# Antibody mutations against a Microbacteriaceae polyketide cyclase/dehydrase

The starting design was an antibody Fv modelled against a Microbacteriaceae protein of the polyketide cyclase/dehydrase and lipid transport family. All structures and effects on binding described here were computed, not measured.

Target sequence: MIEIARVTRTSTAPGSRFFERWCDLPSHPEWAPSMEYFVLDGPFALGATGRSRAVGGAETRFTVTRVGPGWSYADTTDLDGASLTVLHEAVDGEHGTTVTLTGLLDGDPAAVPGEALRVAFERDLESLTALLESVSPA

Starting design: VH: QVKLQQSGAEFVKAGASVKLSCKTSGYTFTSLFIHWVKQSPGQGLEWIGEIYAVLEATNYNQKFKGKATLTVDKSSSTAYMHLNSLTSEDSAVYYCTSFTYNSSSWGQGTTVTVSS VL: DIELTQSPLSLPVSLGDQASISCTSSQSLLDSFGDRLLHWYLQKPGQSPKLLIYTISNRDSGVPDRFSGSGSGTDFTLKISRVEAADLGIYFCSQYFDNQLTFGGGTKLEIK

In silico complex, binder last:
């Protein structure tokens, strides 16, 4: 796999709240401007499959490829001649939570423009961060 | 720090069922993965399965599929494990535990003794 | 299935000795994201396991610096530089990989 995009942001919201929203796949359009929908074929689990569509894109198939309790989630989307994995990480620290989205591509390097993905990540993460910081459980 | 408090010892006959509880406090319950672990005398620790509280999403060790059922009650911040069709091989201490990449908390354990 | 093999199964020591415990995973790969949730626990008689080392080499809060963890690939080691009476008990390694939690068979640290 080759890293084609990485975005990092700091938040006052706990990492577990980011993890919760990432795992609640059908809710992604509520905060992710880049996504039109996620639909699971069955219950959420590592290896669960479904369908998703990015805004302006075609419907694709995805698999949940990482569930790291309370801190990390990944899905892998089948593309023609390639696969795109989006790694989500949230690490709590003394000065807040560090939240990172990483795009990892396997196969044809032209399948996903890295700069376009980075811009989408920035918008999605900015939106989720704002959402979670406006709803304070503290 | 999440705190995990388990239900008391169970003394049951073979063929019966038992439901163990794990009450949590000190952290947001919906954010937790609750794991269940078996420790038999003279054996190590065996993972039974996990449940992600907010989604009630379960994942089981294949060995325990059909034996154990994991559930939660979000209103009481409590996880449950139901064990069916008990045999003497099910006599053990059962732990609930919750962990992340940098933390781990364990309940005090519940002893289940199955008599023939 | 992932297996964790601990050695030795029993480790008799004198107080003040250095102790070394090995944990070997049957899987040679890190996850595809470069992380491995390999933890070390101490279980004293009549108690539940307590975390010592998280993610290979990081000491949990309050764990003395005489405890150190290391390793890579399939081979991981817990070292105790100077054993104290409070360190006696059974040590377990665990790994959370591919959403499966696996434990080593345990190592009993005991007085000669």

Numbering is sequential along each chain. H: and L: mark the antibody's heavy and light chains; unprefixed residues belong to the target.

The heavy chain lay along a target helix, contacting Ser16, Phe19, Glu20 and Cys23, and also reached Phe44, Pro69 and Trp71. The light chain met the strand residues Arg66, Val67 and Thr85 and the loop residues Leu46 and Pro69. Each round mutated the best design so far, termed the template.

## 1. Position H:101

Mutating H:tyrosine 101 to lysine gave much better predicted binding. In CDR-H3, the tyrosine had packed against Trp71 and Val91; lysine kept only Trp71. H:Thr100 now met Gly70 and H:Asn102 hydrogen-bonded to the Asp92 backbone, although contact with Cys23 was lost. The slimmer, flexible side chain may have let the loop settle closer. This variant became the template.

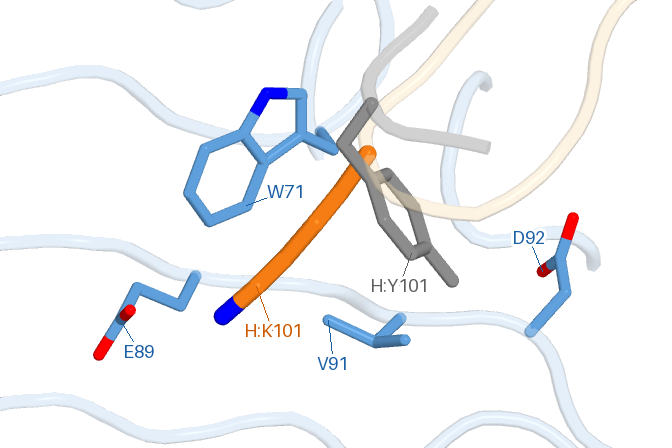
H:Tyr101 (gray) and its lysine replacement (orange), with target residues Trp71, Glu89, Val91 and Asp92 (blue). The close-ups each come from a single predicted structure, whose polar contacts are dashed; a bond that most other predictions lack is treated as absent in the text.

## 2. Position L:31

Given L:aspartate 31 to serine, the variant was expected to fall far short of the template. The CDR-L1 aspartate had formed a salt bridge with Arg66, which neutral serine cannot do. The variant could not be placed reliably, suggesting that this charge pair helped anchor the antibody.

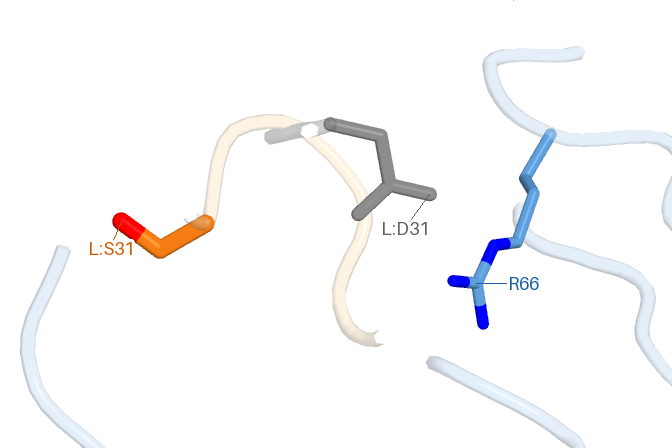
L:Asp31 to serine near Arg66, with the variant superimposed on the template's pose.

## 3. Position H:27

With H:tyrosine 27 to valine, the modelled complex seemed about as tightly bound. The CDR-H1 tyrosine had contacted Pro14 and Ser16, hydrogen-bonding to the latter, whereas valine only grazed Ser16. New packing of H:Ser31 on Glu20 and H:Tyr52 on Cys23 may have compensated. The template was retained.

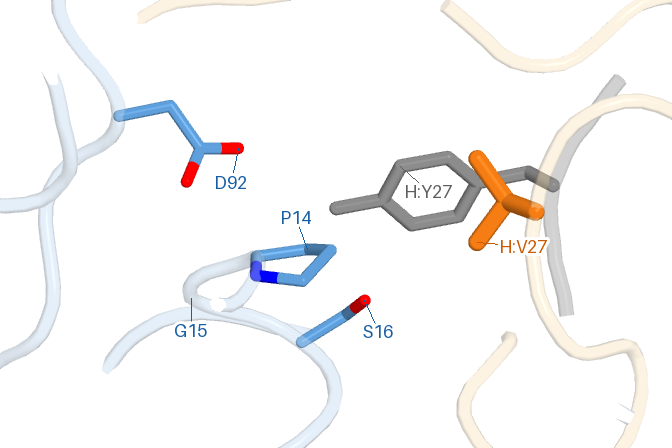
H:Tyr27 to valine, beside Pro14, Gly15 and Ser16.

## 4. Positions L:96 and L:98

For L:tyrosine 96 to isoleucine with L:aspartate 98 to arginine, the prediction was much worse binding. Isoleucine lost the tyrosine's packing on Pro69, while position L:98 only brushed Leu46 before and after. Aromatic rings stack well on proline, so that loss was a plausible cause, but the accompanying charge reversal in CDR-L3 could also have mattered.

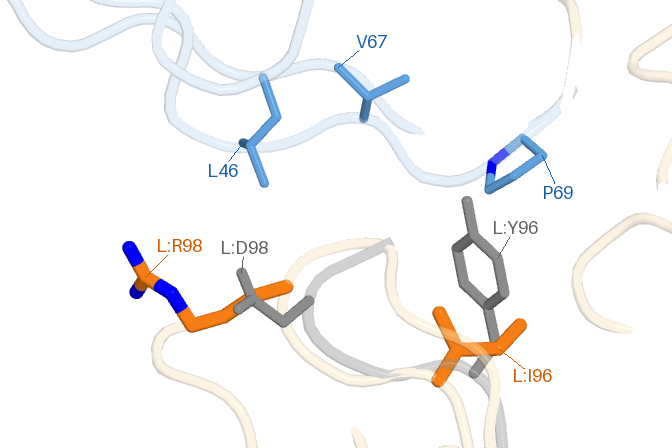
L:Tyr96 to isoleucine and L:Asp98 to arginine, with Leu46, Val67 and Pro69.

## 5. Position H:28

Given H:threonine 28 to asparagine, the variant was expected to roughly equal the template. Threonine had scarcely reached Arg17; asparagine packed against it and hydrogen-bonded to Glu20. However, L:Leu37 left Trp71 and L:Asn99 lost its hydrogen bond to the Val67 backbone, perhaps cancelling the gain. The mutation was not kept.

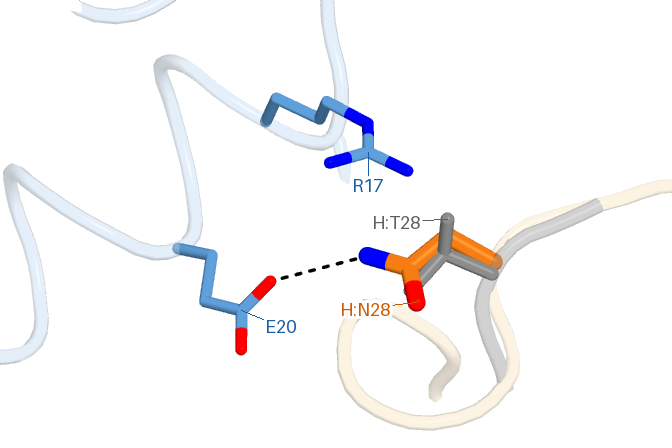
H:Thr28 to asparagine, beside Arg17 and Glu20.

## 6. Positions H:30 and H:101

With H:threonine 30 to asparagine and H:lysine 101 to proline, the complex was predicted to be far more loosely bound, and its arrangement was uncertain. The threonine had hydrogen-bonded to Glu20 and the lysine had rested on Trp71. Proline may have distorted CDR-H3, but either mutation could have been responsible.

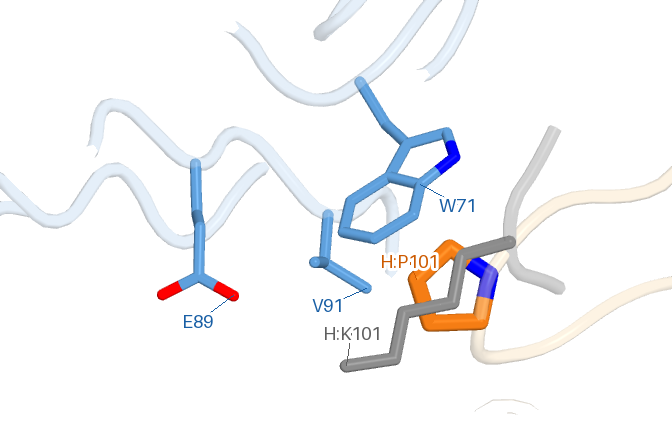
H:Lys101 to proline, with Trp71, Glu89 and Val91.

## 7. Position H:31

Mutating H:serine 31 to tyrosine gave much worse predicted binding. Serine had sat against Ser16 and hydrogen-bonded to Glu20. No dependable binding geometry emerged for the variant, possibly because a bulky ring could not fit so close to the helix.

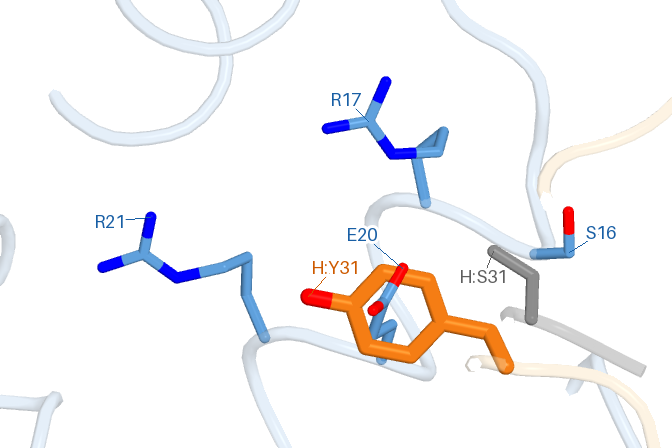
H:Ser31 to tyrosine, superimposed on the template's pose beside Ser16, Arg17, Glu20 and Arg21.

## 8. Position L:35

Given L:aspartate 35 to glycine, the variant was expected to bind far less well than the template. The aspartate had packed against Arg66 and formed a salt bridge with it, despite lying near the like-charged Glu89. Glycine hardly reached Arg66, and H:Thr100 lost Gly70. The salt bridge apparently outweighed any repulsion, although glycine may also have loosened CDR-L1.

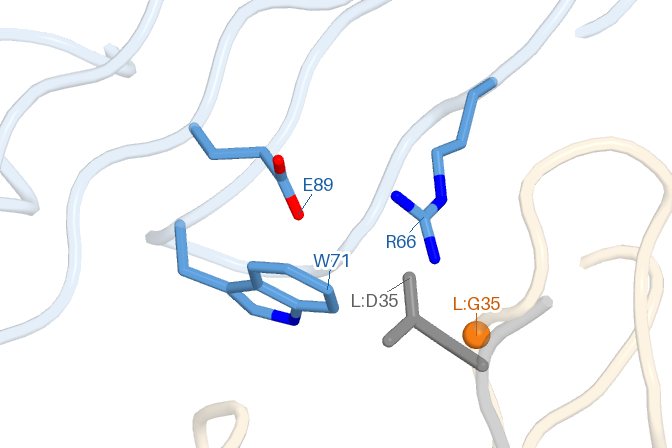
L:Asp35 to glycine, with Arg66, Trp71 and Glu89.

## 9. Position L:32

With L:serine 32 to glutamine, the modelled complex seemed more tightly bound. Serine had made only glancing contact with Met1. Glutamine hydrogen-bonded to the Thr65 backbone, probably thanks to its longer reach, and H:Ser31 gained packing on Glu20. This variant became the template.

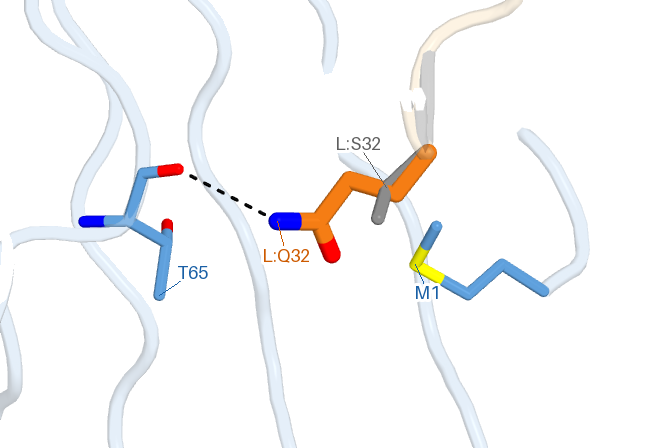
L:Ser32 to glutamine, with Met1 and Thr65.

## 10. Positions H:99 and H:101

For H:phenylalanine 99 to leucine with H:lysine 101 to arginine, the prediction was much weaker binding. Leucine lost a marginal contact with Pro69, while arginine still packed on Trp71. Despite new packing elsewhere, H:Thr30 lost its hydrogen bond to Glu20 and H:Ser31 left Ser16. These chemically conservative mutations may have shifted the heavy chain along the helix, but their effects could not be separated.

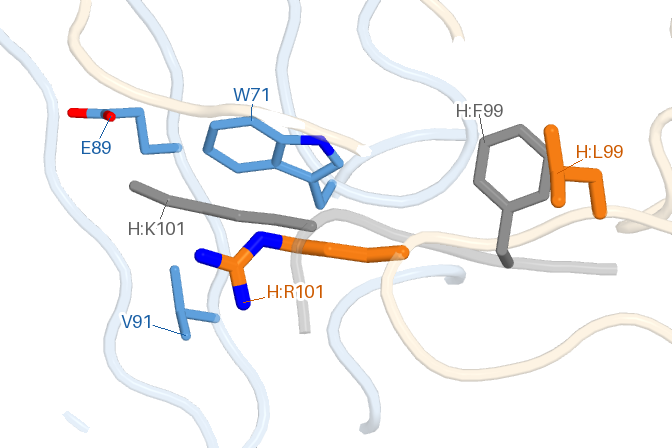
H:Lys101 to arginine and H:Phe99 to leucine, with Trp71, Glu89 and Val91.

## 11. Positions H:53 and H:58

Given H:alanine 53 to proline and H:threonine 58 to isoleucine, the variant was expected to surpass the template. Neither CDR-H2 position contacted the target consistently, before or after. Nearby, H:Tyr52 gained Cys23 and H:Val54 gained Glu20, while H:Ser31 switched its hydrogen bond from Ser16 to Glu20. An indirect effect on loop shape was plausible. Both mutations were carried forward.

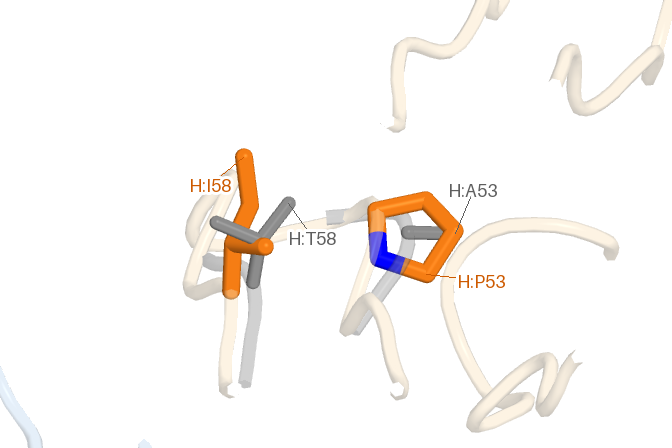
H:Ala53 to proline and H:Thr58 to isoleucine, with no target residue near enough to draw.

## 12. Positions H:27 and L:31

With H:tyrosine 27 to phenylalanine and L:aspartate 31 to asparagine, the complex was predicted to be much more loosely bound. Both new residues lost steady contact, giving up the Pro14 packing and the Arg66 salt bridge respectively. Rounds 2 and 3 made the missing charge the likelier cause, since asparagine preserves aspartate's shape but is neutral.

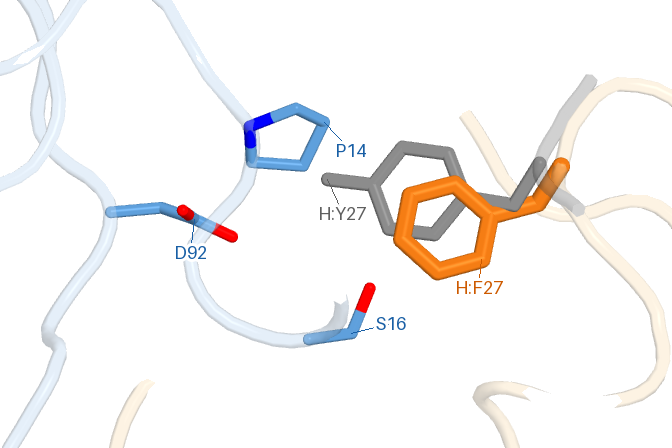
H:Tyr27 to phenylalanine, with Pro14, Ser16 and Asp92.

## 13. Positions H:54 and L:99

Mutating H:valine 54 to threonine and L:asparagine 99 to tyrosine gave much worse predicted binding. Threonine kept the Glu20 packing and added a hydrogen bond. Tyrosine kept Leu46, bonded to its backbone and reached Val67. Elsewhere, H:Phe33 lost Val67, and H:Tyr52 and H:Leu55 lost Cys23. The local gains may therefore have displaced the heavy chain.

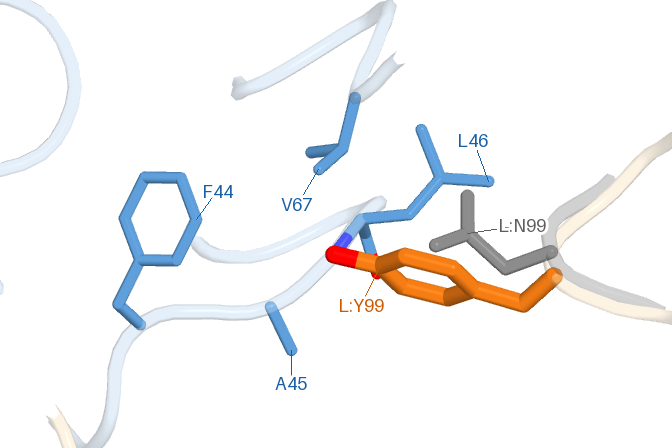
L:Asn99 to tyrosine, with Phe44, Ala45, Leu46 and Val67.

## 14. Positions L:96 and L:99

Given L:tyrosine 96 to leucine and L:asparagine 99 to aspartate, the variant was expected to fall far below the template. Leucine only skimmed Pro69, and aspartate lost the packing on Leu46. Heavy-chain contacts with Val67 and Cys23 also disappeared. Losing the ring and placing a charge beside a nonpolar patch could each have contributed.

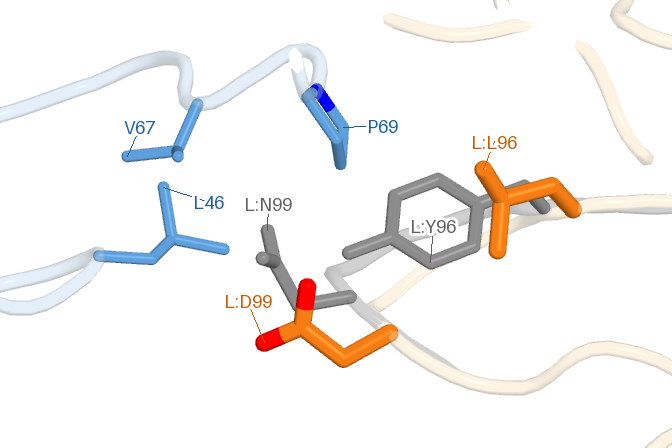
L:Tyr96 to leucine and L:Asn99 to aspartate, with Leu46, Val67 and Pro69.

## 15. Positions H:33 and L:97

With H:phenylalanine 33 to valine and L:phenylalanine 97 to leucine, the modelled complex seemed more tightly bound. Valine kept Phe19 and Pro69 but gave up Val67; position L:97 had no steady contact in either form. H:Thr28 and H:Ser31 gained Arg17, the serine's hydrogen bond returned from Glu20 to Ser16, and H:Tyr52 left Cys23. Reduced bulk may have reseated CDR-H1 on the helix, though neither mutation was tested alone. Both entered the template.

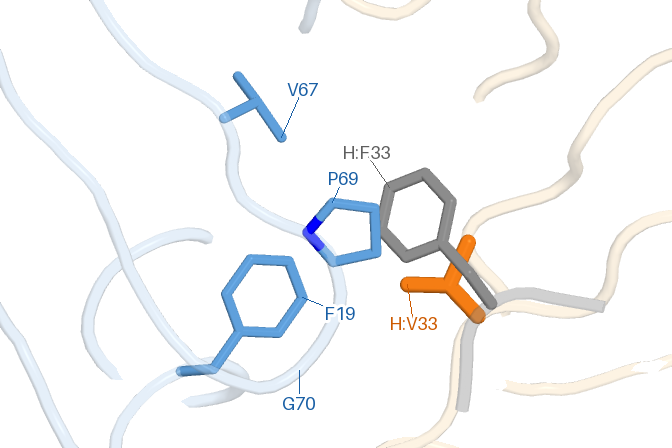
H:Phe33 to valine, with Phe19, Val67, Pro69 and Gly70.

## 16. Positions H:54 and H:101

For H:valine 54 to proline with H:lysine 101 to proline, the prediction was much worse binding. Valine had packed on Glu20 and Asp24, and lysine on Trp71. As in round 6, the antibody could not be positioned reliably. This cast suspicion on the shared H:Pro101, although it was never tested alone.

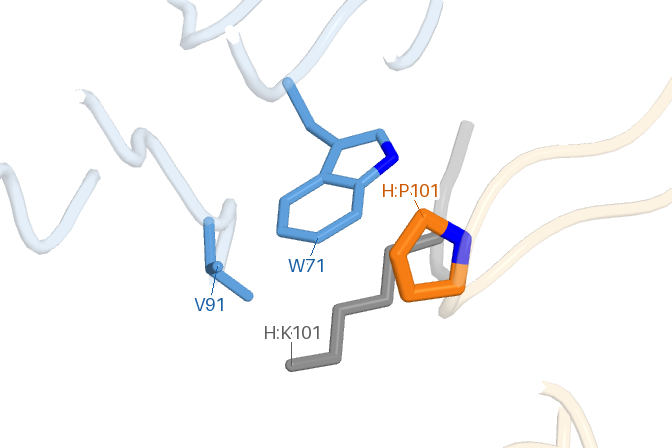
H:Lys101 to proline, with Trp71 and Val91.

## Final design and target preferences

The best design came from round 15 and carried H:Val33, H:Pro53, H:Ile58, H:Lys101, L:Gln32 and L:Leu97. It was predicted to bind far better than the starting design, with a confidently modelled interface.

Final design: VH: QVKLQQSGAEFVKAGASVKLSCKTSGYTFTSLVIHWVKQSPGQGLEWIGEIYPVLEAINYNQKFKGKATLTVDKSSSTAYMHLNSLTSEDSAVYYCTSFTKNSSSWGQGTTVTVSS VL: DIELTQSPLSLPVSLGDQASISCTSSQSLLDQFGDRLLHWYLQKPGQSPKLLIYTISNRDSGVPDRFSGSGSGTDFTLKISRVEAADLGIYFCSQYLDNQLTFGGGTKLEIK

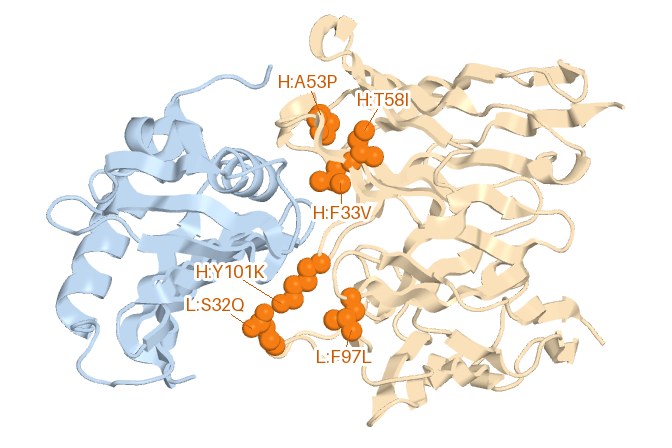
The final complex, with the target pale blue, the antibody pale orange and mutated side chains as orange spheres.

The predictions favored aspartates at L:31 and L:35 to pair with Arg66, and glutamine at L:32 to reach the Thr65 backbone. Along the helix from Ser16 to Glu20, they favored small hydroxyl side chains, particularly H:Ser31, while H:27 and H:28 tolerated substitution. Against Trp71, lysine at H:101 was preferred to tyrosine.

Nonpolar packing completed the interface: H:Val33 and H:Tyr52 on Phe19, H:Leu55 and H:Ala57 on Phe44, L:Tyr96 on Pro69, and L:Phe33 across the strands around Thr85 and Leu87.

The predictions argued most directly against removing either aspartate facing Arg66 or placing a bulky ring at H:31. On evidence from paired mutations only, they also disfavored proline at H:101 and replacement of L:Tyr96 or L:Asn99.